A phenylalanine on one of the target's helices sits among the hydrophobic side chains of this binding site, with the edge of a β-strand running alongside. The target is a PqqD family protein from an unclassified Domibacillus, possibly just one domain of it, and the binder is a 122-residue nanobody. All structures here are predicted, and effects on binding are computed from them rather than measured.

Target sequence: MTTYVRKSEADAVELDGEWIILNMEQYTVTTINEVGGFCWELLRDKQTPESIAQAVMKEYDTQGRAVEADIEEFLAHLSRCELVDYERE

Starting nanobody: QVQLVESGGGLVQAGASLRLSCAASGSLLTDDSFTMGWYRQAPGKQRELVAAIRSGDGSTNYADSVKGRFTISRDRAKNMVYLQMNSLKPEDTAVYYCNFLYTELFLRTQSWGQGTQVTVSS

A model of the two together, with the target as the first chain:
Amino acid sequence: MTTYVRKSEADAVELDGEWIILNMEQYTVTTINEVGGFCWELLRDKQTPESIAQAVMKEYDTQGRAVEADIEEFLAHLSRCELVDYERE
Amino acid sequence: QVQLVESGGGLVQAGASLRLSCAASGSLLTDDSFTMGWYRQAPGKQRELVAAIRSGDGSTNYADSVKGRFTISRDRAKNMVYLQMNSLKPEDTAVYYCNFLYTELFLRTQSWGQGTQVTVSS
């Protein structure tokens, strides 16, 4: 089981539930849409892919979708961008 | 992360050929679900897509204005992307930018090179 939490130092701007994150050294821009922004806010506290998926399914109509796999992909990318910390148990 | 470095621009006469190169490096290149490409921006115009290539299946996409003249290709082992530009026209004059794009359900990550000037004289 792996837990994730967002890094507090990220250079990020929120607008209407969407986020823009800049990496000035690498000239990358990451934009996070409204649903991703909901997940990003949950990551203020330690989360698992399952806990985020459950919160997304409660907040949004996702009937029949494999949300946990989508969340795992999202978290893996954030980790490669060094935007989250993770801890394996 | 990802870094992009372009080369191969220059001044040429109409009808000539040029080959642009983009050297890519960084941790984001380990995922096989990104797109790399070339955009260009002429003076007074918006930046526009020229050509793109998907990392996974190698499929390509071209602007109508360059179809049949330009070819995008990728050397996966060297993380190089190329734009072969044949039959150049004065209208192709622009700064050409290498681009990296990763898109998934919740986010998009994009990076740009610093650009290389291509000038085609009539």

Numbering runs sequentially along each chain, not by an antibody scheme. The phenylalanine is the target's Phe74, and its helix also presents Asp70, Glu73, His77 and Arg80. In the starting model, the binder's CDR3 lays Glu104, Phe106 and Leu107 against Phe74, while its backbone hydrogen-bonds to the target's Val29, Thr31 and Asn33. The binder's CDR1 reaches the target's Arg80 and Cys81. Each mutant is made from the running best and compared with it.

## Mutant 1: E104D and F106L

My guess from the model is that E104D with F106L weakens binding, so neither is kept. Both shrink CDR3 side chains. Asp104 loses the glutamate's packing on the target's Phe74 and sits near the like charge of Glu73. Leu106 still touches the target's Val35, Gly36 and Phe74, but falls short of Asp70 and Ile71. This pairing cannot show which change is responsible.

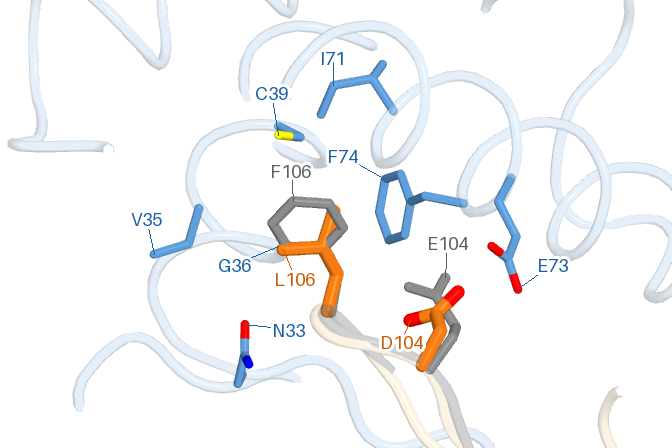
E104D and F106L, with old side chains in gray, new ones in orange, and target residues including Glu73, Phe74 and Ile71 in blue. The close-ups each come from a single predicted structure, whose polar contacts are dashed; some don't hold up in repeat predictions, and the text doesn't count them.

## Mutant 2: Y102S

The binder bearing Y102S is predicted to fall far short of the running best and is dropped. Tyr102 in CDR3 rests on the target's His77 and hydrogen-bonds to Glu73. With serine, the complex cannot be modelled with confidence. Serine retains a hydroxyl but has neither the ring nor the reach, which suggests that a small polar group is not enough here.

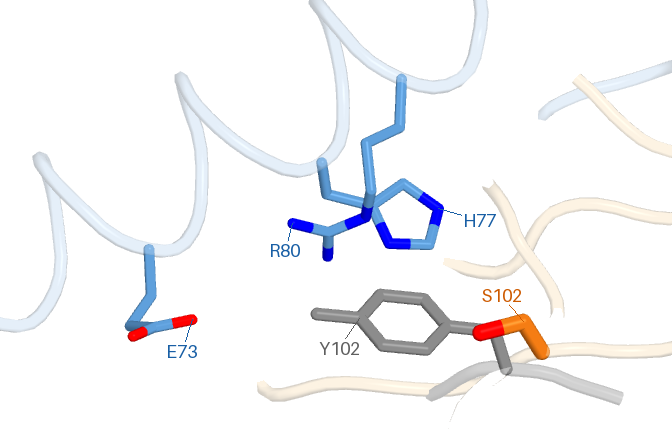
Y102S beside the target's Glu73, His77 and Arg80.

## Mutant 3: F106Y

The predicted annotation for F106Y is affinity-enhancing, and this mutant becomes the running best. Tyrosine keeps the phenylalanine's contacts with the target's Val35, Gly36, Asp70, Ile71 and Phe74, along with the backbone bond to Asn33. Elsewhere, the binder's Leu105 now touches the target's Arg65, and its Gln1 forms a backbone bond with Arg80. The added hydroxyl shows no hydrogen bond of its own, so the gain may come from slightly different seating.

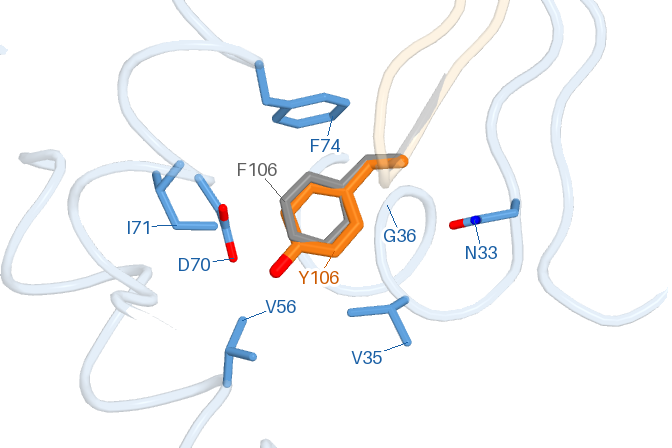
F106Y among the target's Val35, Gly36, Asp70, Ile71 and Phe74.

## Mutant 4: D31E

With D31E in place, the modelled binder appears to match the running best, so Asp31 stays. This CDR1 aspartate forms a salt bridge with the target's Arg80. The longer glutamate preserves the bridge and reaches His77, while the binder's Thr30 gains a hydrogen bond to Arg80. These additions bring no clear benefit, perhaps because exposed polar groups are already well satisfied by water.

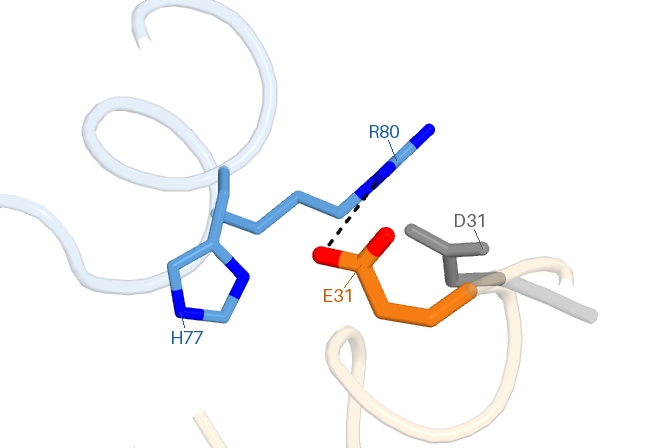
D31E next to the target's His77 and Arg80.

## Mutant 5: Y102N

Set against the running best, the Y102N variant has far inferior predicted binding and is discarded. Asparagine still touches the target's His77 but loses the hydrogen bond to Glu73. The binder's Glu104 also leaves the target's Phe74 and bonds to His77. Together with the serine result, this suggests that the tyrosine's broad ring supports the loop in a way that short polar side chains cannot.

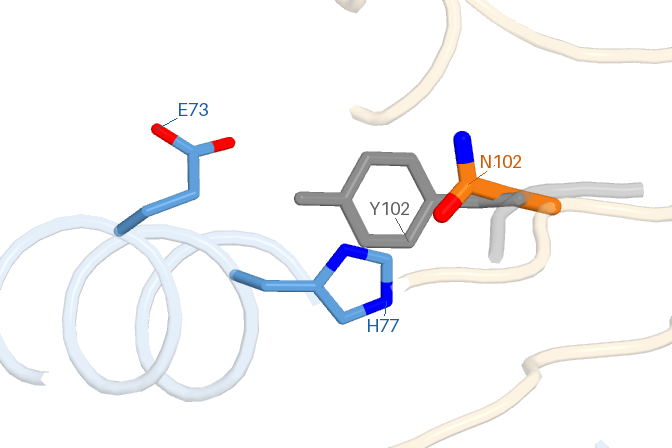
Y102N facing the target's Glu73 and His77.

## Mutant 6: L28W

I expect L28W to weaken binding, and leucine is retained. In the running best, this CDR1 leucine packs against the target's His77, Arg80 and Cys81. Tryptophan keeps His77 and Arg80 but loses Cys81, and the binder's Ser27 no longer bonds to the Arg80 backbone. The rigid indole may be too bulky to settle against the end of the helix.

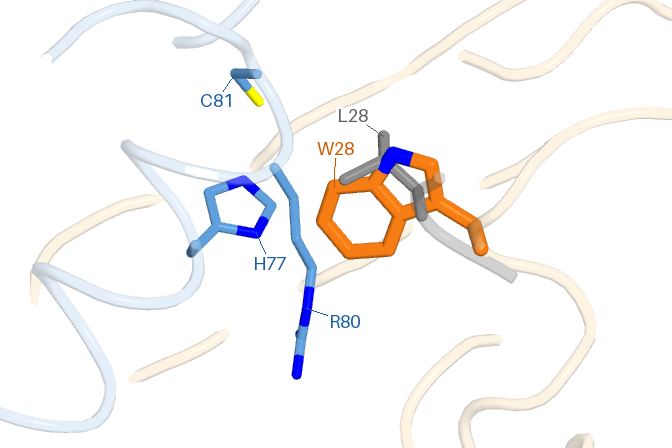
L28W near the target's His77, Arg80 and Cys81.

## Mutant 7: S111N

The binder bearing S111N underperforms the running best in the prediction and is set aside. Ser111, at the end of CDR3, touches the target's Thr28 and hydrogen-bonds to the backbone of Tyr27. Asparagine keeps only the Thr28 contact, and the binder's Gln1 loses its backbone bond to the target's Arg80. The amide seems to give up these interactions without bringing anything in return.

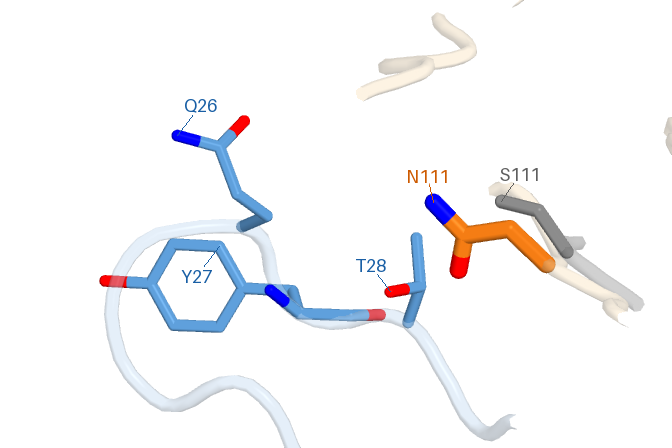
S111N alongside the target's Gln26, Tyr27 and Thr28.

## Mutant 8: R108Q and S111Y

The computed annotation for R108Q with S111Y is affinity-enhancing, and both are carried forward. In CDR3, Gln108 keeps the arginine's backbone bond to the target's Thr31. Tyr111 packs on Thr28 and gives up the serine's bond to Tyr27, but the binder's Trp112 now pairs with that residue backbone to backbone. The binder's Thr109 adds packing on the target's Thr28 and His77, while Gln1, Ser27 and Leu28 lose contacts around the target's Arg80 and Cys81.

Longer pairing along the target's strand plausibly outweighs those losses. Neither change is tested alone, so the credit belongs to the pair.

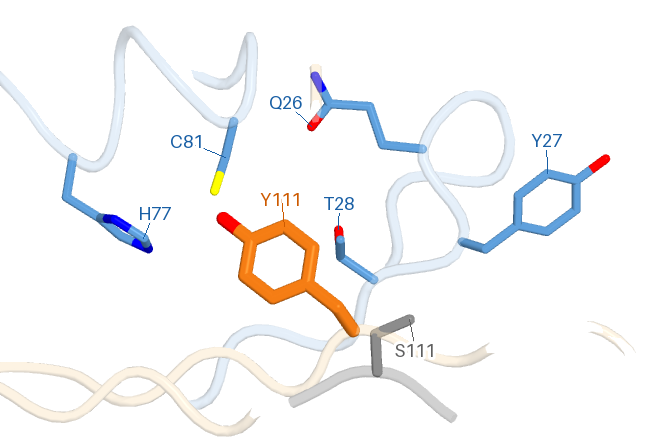
S111Y with the target's Gln26, Tyr27, Thr28, His77 and Cys81.

## Mutant 9: F34Y

With F34Y in place, the binder is predicted to bind about as well as the running best, which stands. Neither ring at this CDR1 position makes lasting contact with the target, so the new hydroxyl has no evident partner there. The binder's Gln1 comes to touch the target's Arg80, to no apparent effect.

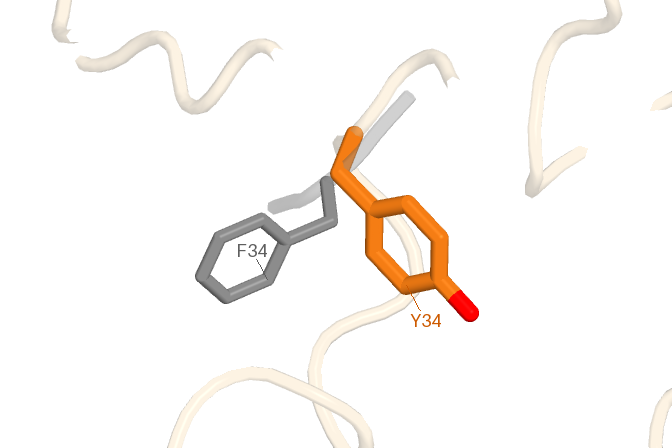
F34Y, with no target residue close enough to be drawn.

## Mutant 10: Y102H and E104K

Compared with the running best, the variant carrying Y102H and E104K is computed to bind far worse, and both are dropped. Before the changes, Tyr102 contacts the target's Glu73 and His77, and Glu104 packs on Phe74 close to Glu73. Afterwards, no reliable binding arrangement emerges. Lysine might seem a natural partner for the target's Glu73, but any benefit is hidden. The smaller ring, the reversed charge or both could be responsible.

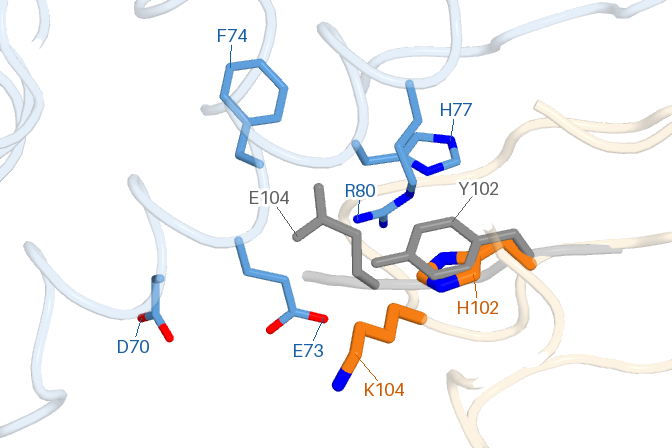
Y102H and E104K laid onto the earlier design's pose, near the target's Glu73, Phe74, His77 and Arg80.

## Mutant 11: L105V

My guess from the model is that L105V leaves binding essentially unchanged, so Leu105 remains. This CDR3 leucine touches the target's Arg65 and Asp70, and its backbone bonds to Asn33. Valine keeps all but the Asp70 contact, while the binder's Leu28 slips off the target's Arg80. Packing a leucine against an aspartate probably contributes little.

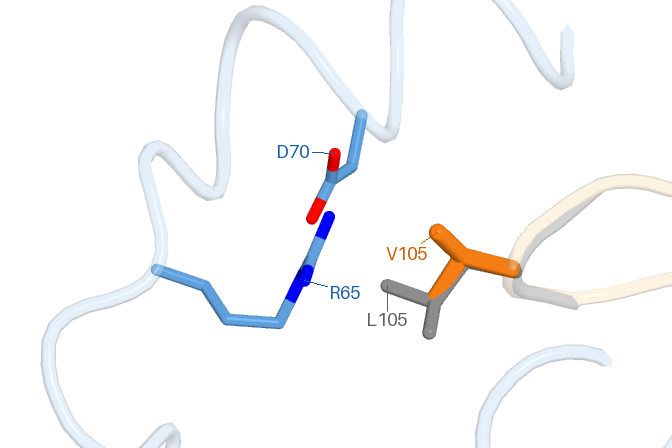
L105V beside the target's Arg65 and Asp70.

## Mutant 12: L107I

The binder bearing L107I is predicted to outperform the running best and takes its place. Both isomers pack against the target's Thr30, Ile32, Phe74, His77 and Leu78, a largely hydrophobic patch between strand and helix. The differences lie elsewhere. The binder's Glu104 leaves the target's Phe74, packs on and hydrogen-bonds to His77, and forms a salt bridge with Arg80. The binder's Gln1 loses the target's Gln26, and Tyr102 loses its bond to Glu73.

Isoleucine's β-branch favors an extended backbone and may reseat the loop. The gain also suggests that Tyr102 matters more for its ring than for the bond to Glu73.

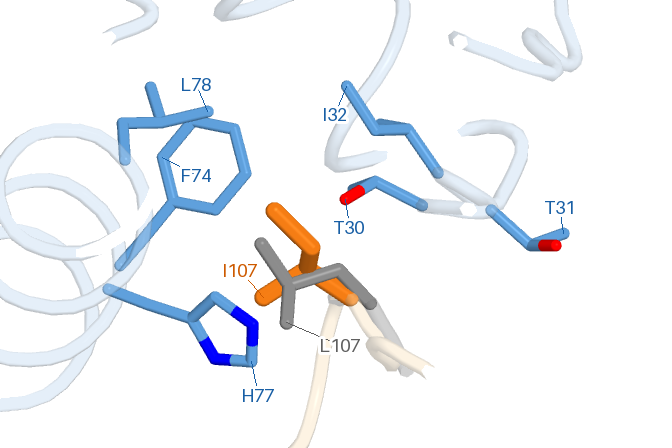
L107I against the target's Thr30, Ile32, Phe74, His77 and Leu78.

## Mutant 13: Y106K

The predicted annotation for Y106K is strongly affinity-reducing, and it is not kept. Tyr106 fills the space lined by the target's Val35, Gly36, Asp70, Ile71 and Phe74. With lysine, the model finds no convincing placement for the binder. Burying a charge among mostly nonpolar groups is probably too costly, even with the target's Asp70 nearby.

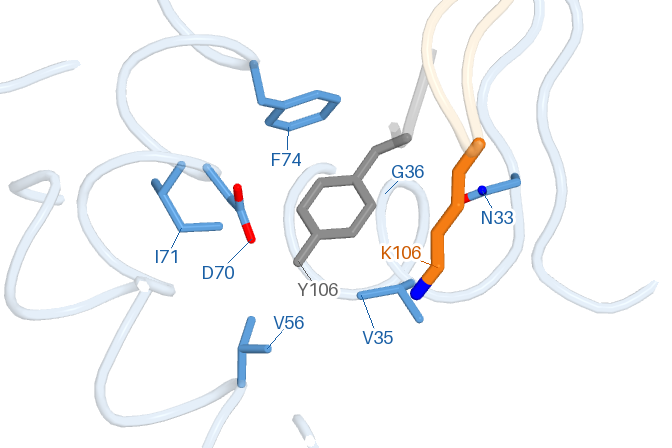
Y106K laid onto the earlier design's pose, among the target's Val35, Gly36, Asp70, Ile71 and Phe74.

## Mutant 14: Y106L

With Y106L in place, predicted binding is on a par with the running best, so Tyr106 stays. Leucine keeps the backbone bond to the target's Asn33 and packs on Val35, Gly36 and Phe74. It misses Asp70 and Ile71, and the binder's Leu105 loses the target's Arg65. Nonpolar bulk appears sufficient in this background. That casts suspicion on E104D in mutant 1, although the binder has changed since then.

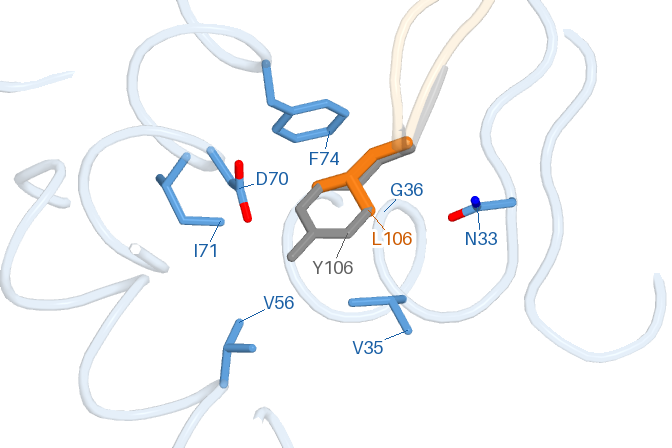
Y106L near the target's Val35, Gly36, Ile71 and Phe74.

## Mutant 15: D31I and L105N

Set against the running best, the variant with D31I and L105N shows inferior computed binding, and neither is retained. Binder position 31 by now has no stable target contact, with either residue. Asn105 keeps the backbone bond to the target's Asn33 and trades packing on Arg65 and Asp70 for a hydrogen bond to Asp70. The binder's Tyr102 gains bonds to the target's Glu73 and Arg80, and its Leu29 touches Arg80, but Glu104 loses both His77 and Arg80. That loss may explain the decline, though it cannot be assigned to either change.

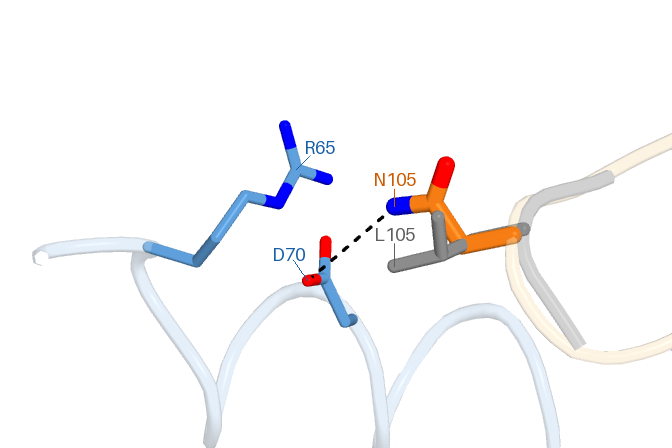
L105N next to the target's Arg65 and Asp70.

## Mutant 16: S33I

I expect S33I to weaken binding, so serine stays. This CDR1 position has no persistent target contact before or after. The binder's Leu28 loses the target's Arg80, and its Glu104 loses the hydrogen bond to His77, while the binder's Gln1 and Gln108 gain contacts with the target's Gln26 and Thr31, respectively. The effect seems indirect, and the contacts do not reveal its cause.

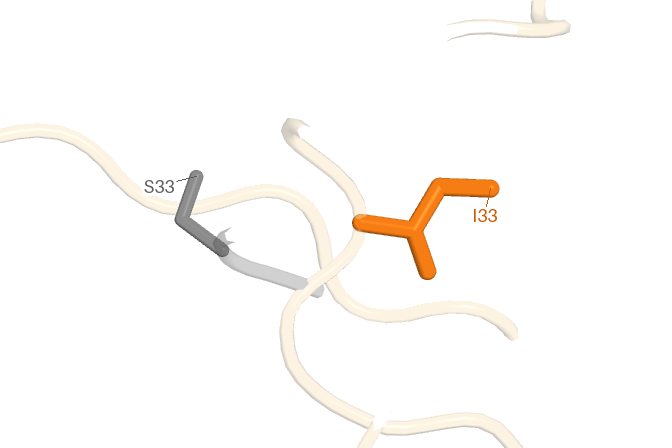
S33I, with the old binder laid onto the new pose and no target residue near enough to draw.

## Mutant 17: E104R

The binder bearing E104R is predicted to underperform the running best and is left behind. Glu104 engages the target's His77 and Arg80 despite lying near the like-charged Glu73. Arginine gives up those partners to pack on Glu73 and form a salt bridge with it, while the binder's Tyr102 bonds to the target's Arg80. The glutamate's partnerships seem to be worth more than relieving its repulsion.

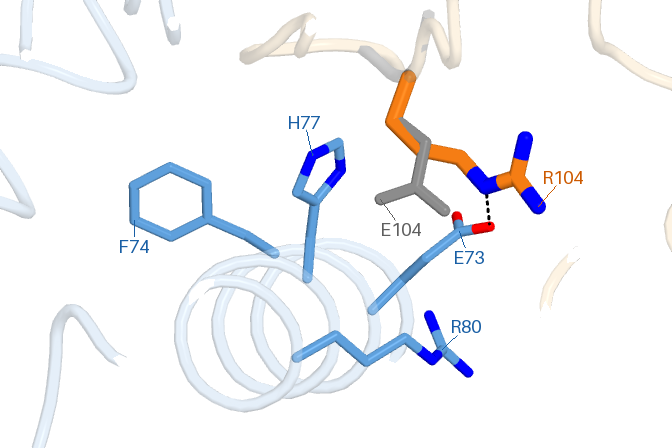
E104R near the target's Glu73, Phe74, His77 and Arg80.

## Mutant 18: Y106W and I107Q

The computed annotation for Y106W with I107Q is strongly affinity-reducing, and both are dropped. Tyr106 and Ile107 together cover the target's Phe74 and its hydrophobic neighbors, and the mutant yields no trustworthy model of the complex. Tryptophan may crowd the space beside the target's Gly36, and glutamine may bury an unpaired amide near Ile32 and Leu78. Their effects cannot be separated.

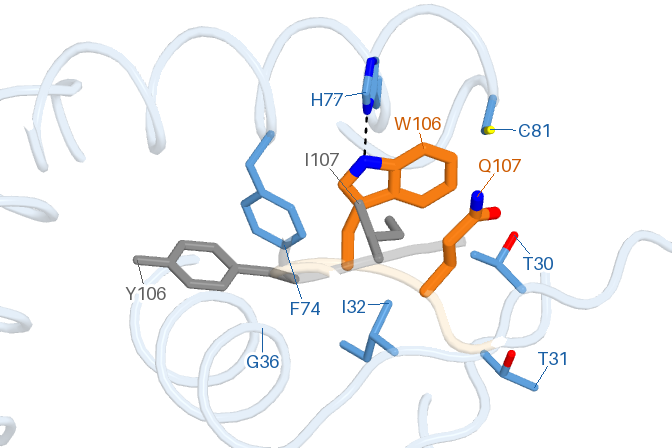
Y106W and I107Q among the target's Thr30, Ile32, Gly36, Phe74 and His77.

## What this target wants

The overall best is mutant 12, which carries F106Y, L107I, R108Q and S111Y. It is predicted to bind far better than the starting nanobody, with a confidently modelled interface.

Final sequence: QVQLVESGGGLVQAGASLRLSCAASGSLLTDDSFTMGWYRQAPGKQRELVAAIRSGDGSTNYADSVKGRFTISRDRAKNMVYLQMNSLKPEDTAVYYCNFLYTELYIQTQYWGQGTQVTVSS

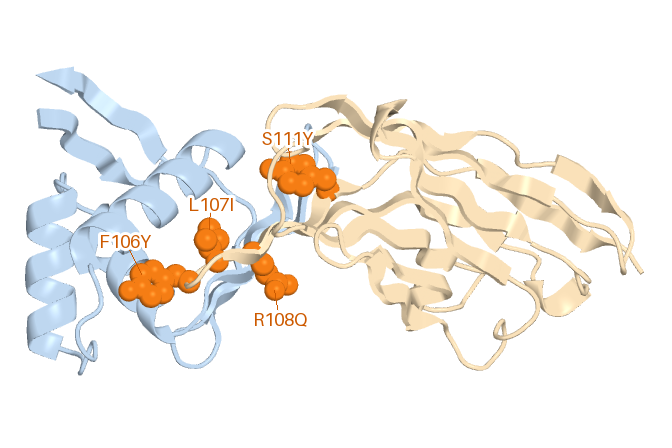
The final complex, with the target in pale blue, the binder in pale orange and side chains that differ from the start as orange spheres.

The predictions favor an interface carried by CDR3, with binder positions 106 and 107 covering the hydrophobic surface around the target's Phe74. Position 106 suits tyrosine, and leucine does about as well in the improved background. Isoleucine is preferred to leucine at 107. On the target's helix, the models favor Tyr102 resting on His77 and Glu104 reaching His77 and Arg80.

They also favor an extended backbone along the target's strand, with the binder's Gln108, Gln110 and Trp112 pairing with the target's Thr31, Val29 and Tyr27. Gln108 and Tyr111 are supported as a pair, and position 105 accepts leucine or valine.

The predictions argue most strongly against short polar residues at binder position 102, lysine at 106, and the pairs Y102H with E104K and Y106W with I107Q. They also disfavor arginine at 104 and asparagine at 111. No CDR1 change tried improves predicted binding, and added bulk at 28 or 33 reduces it.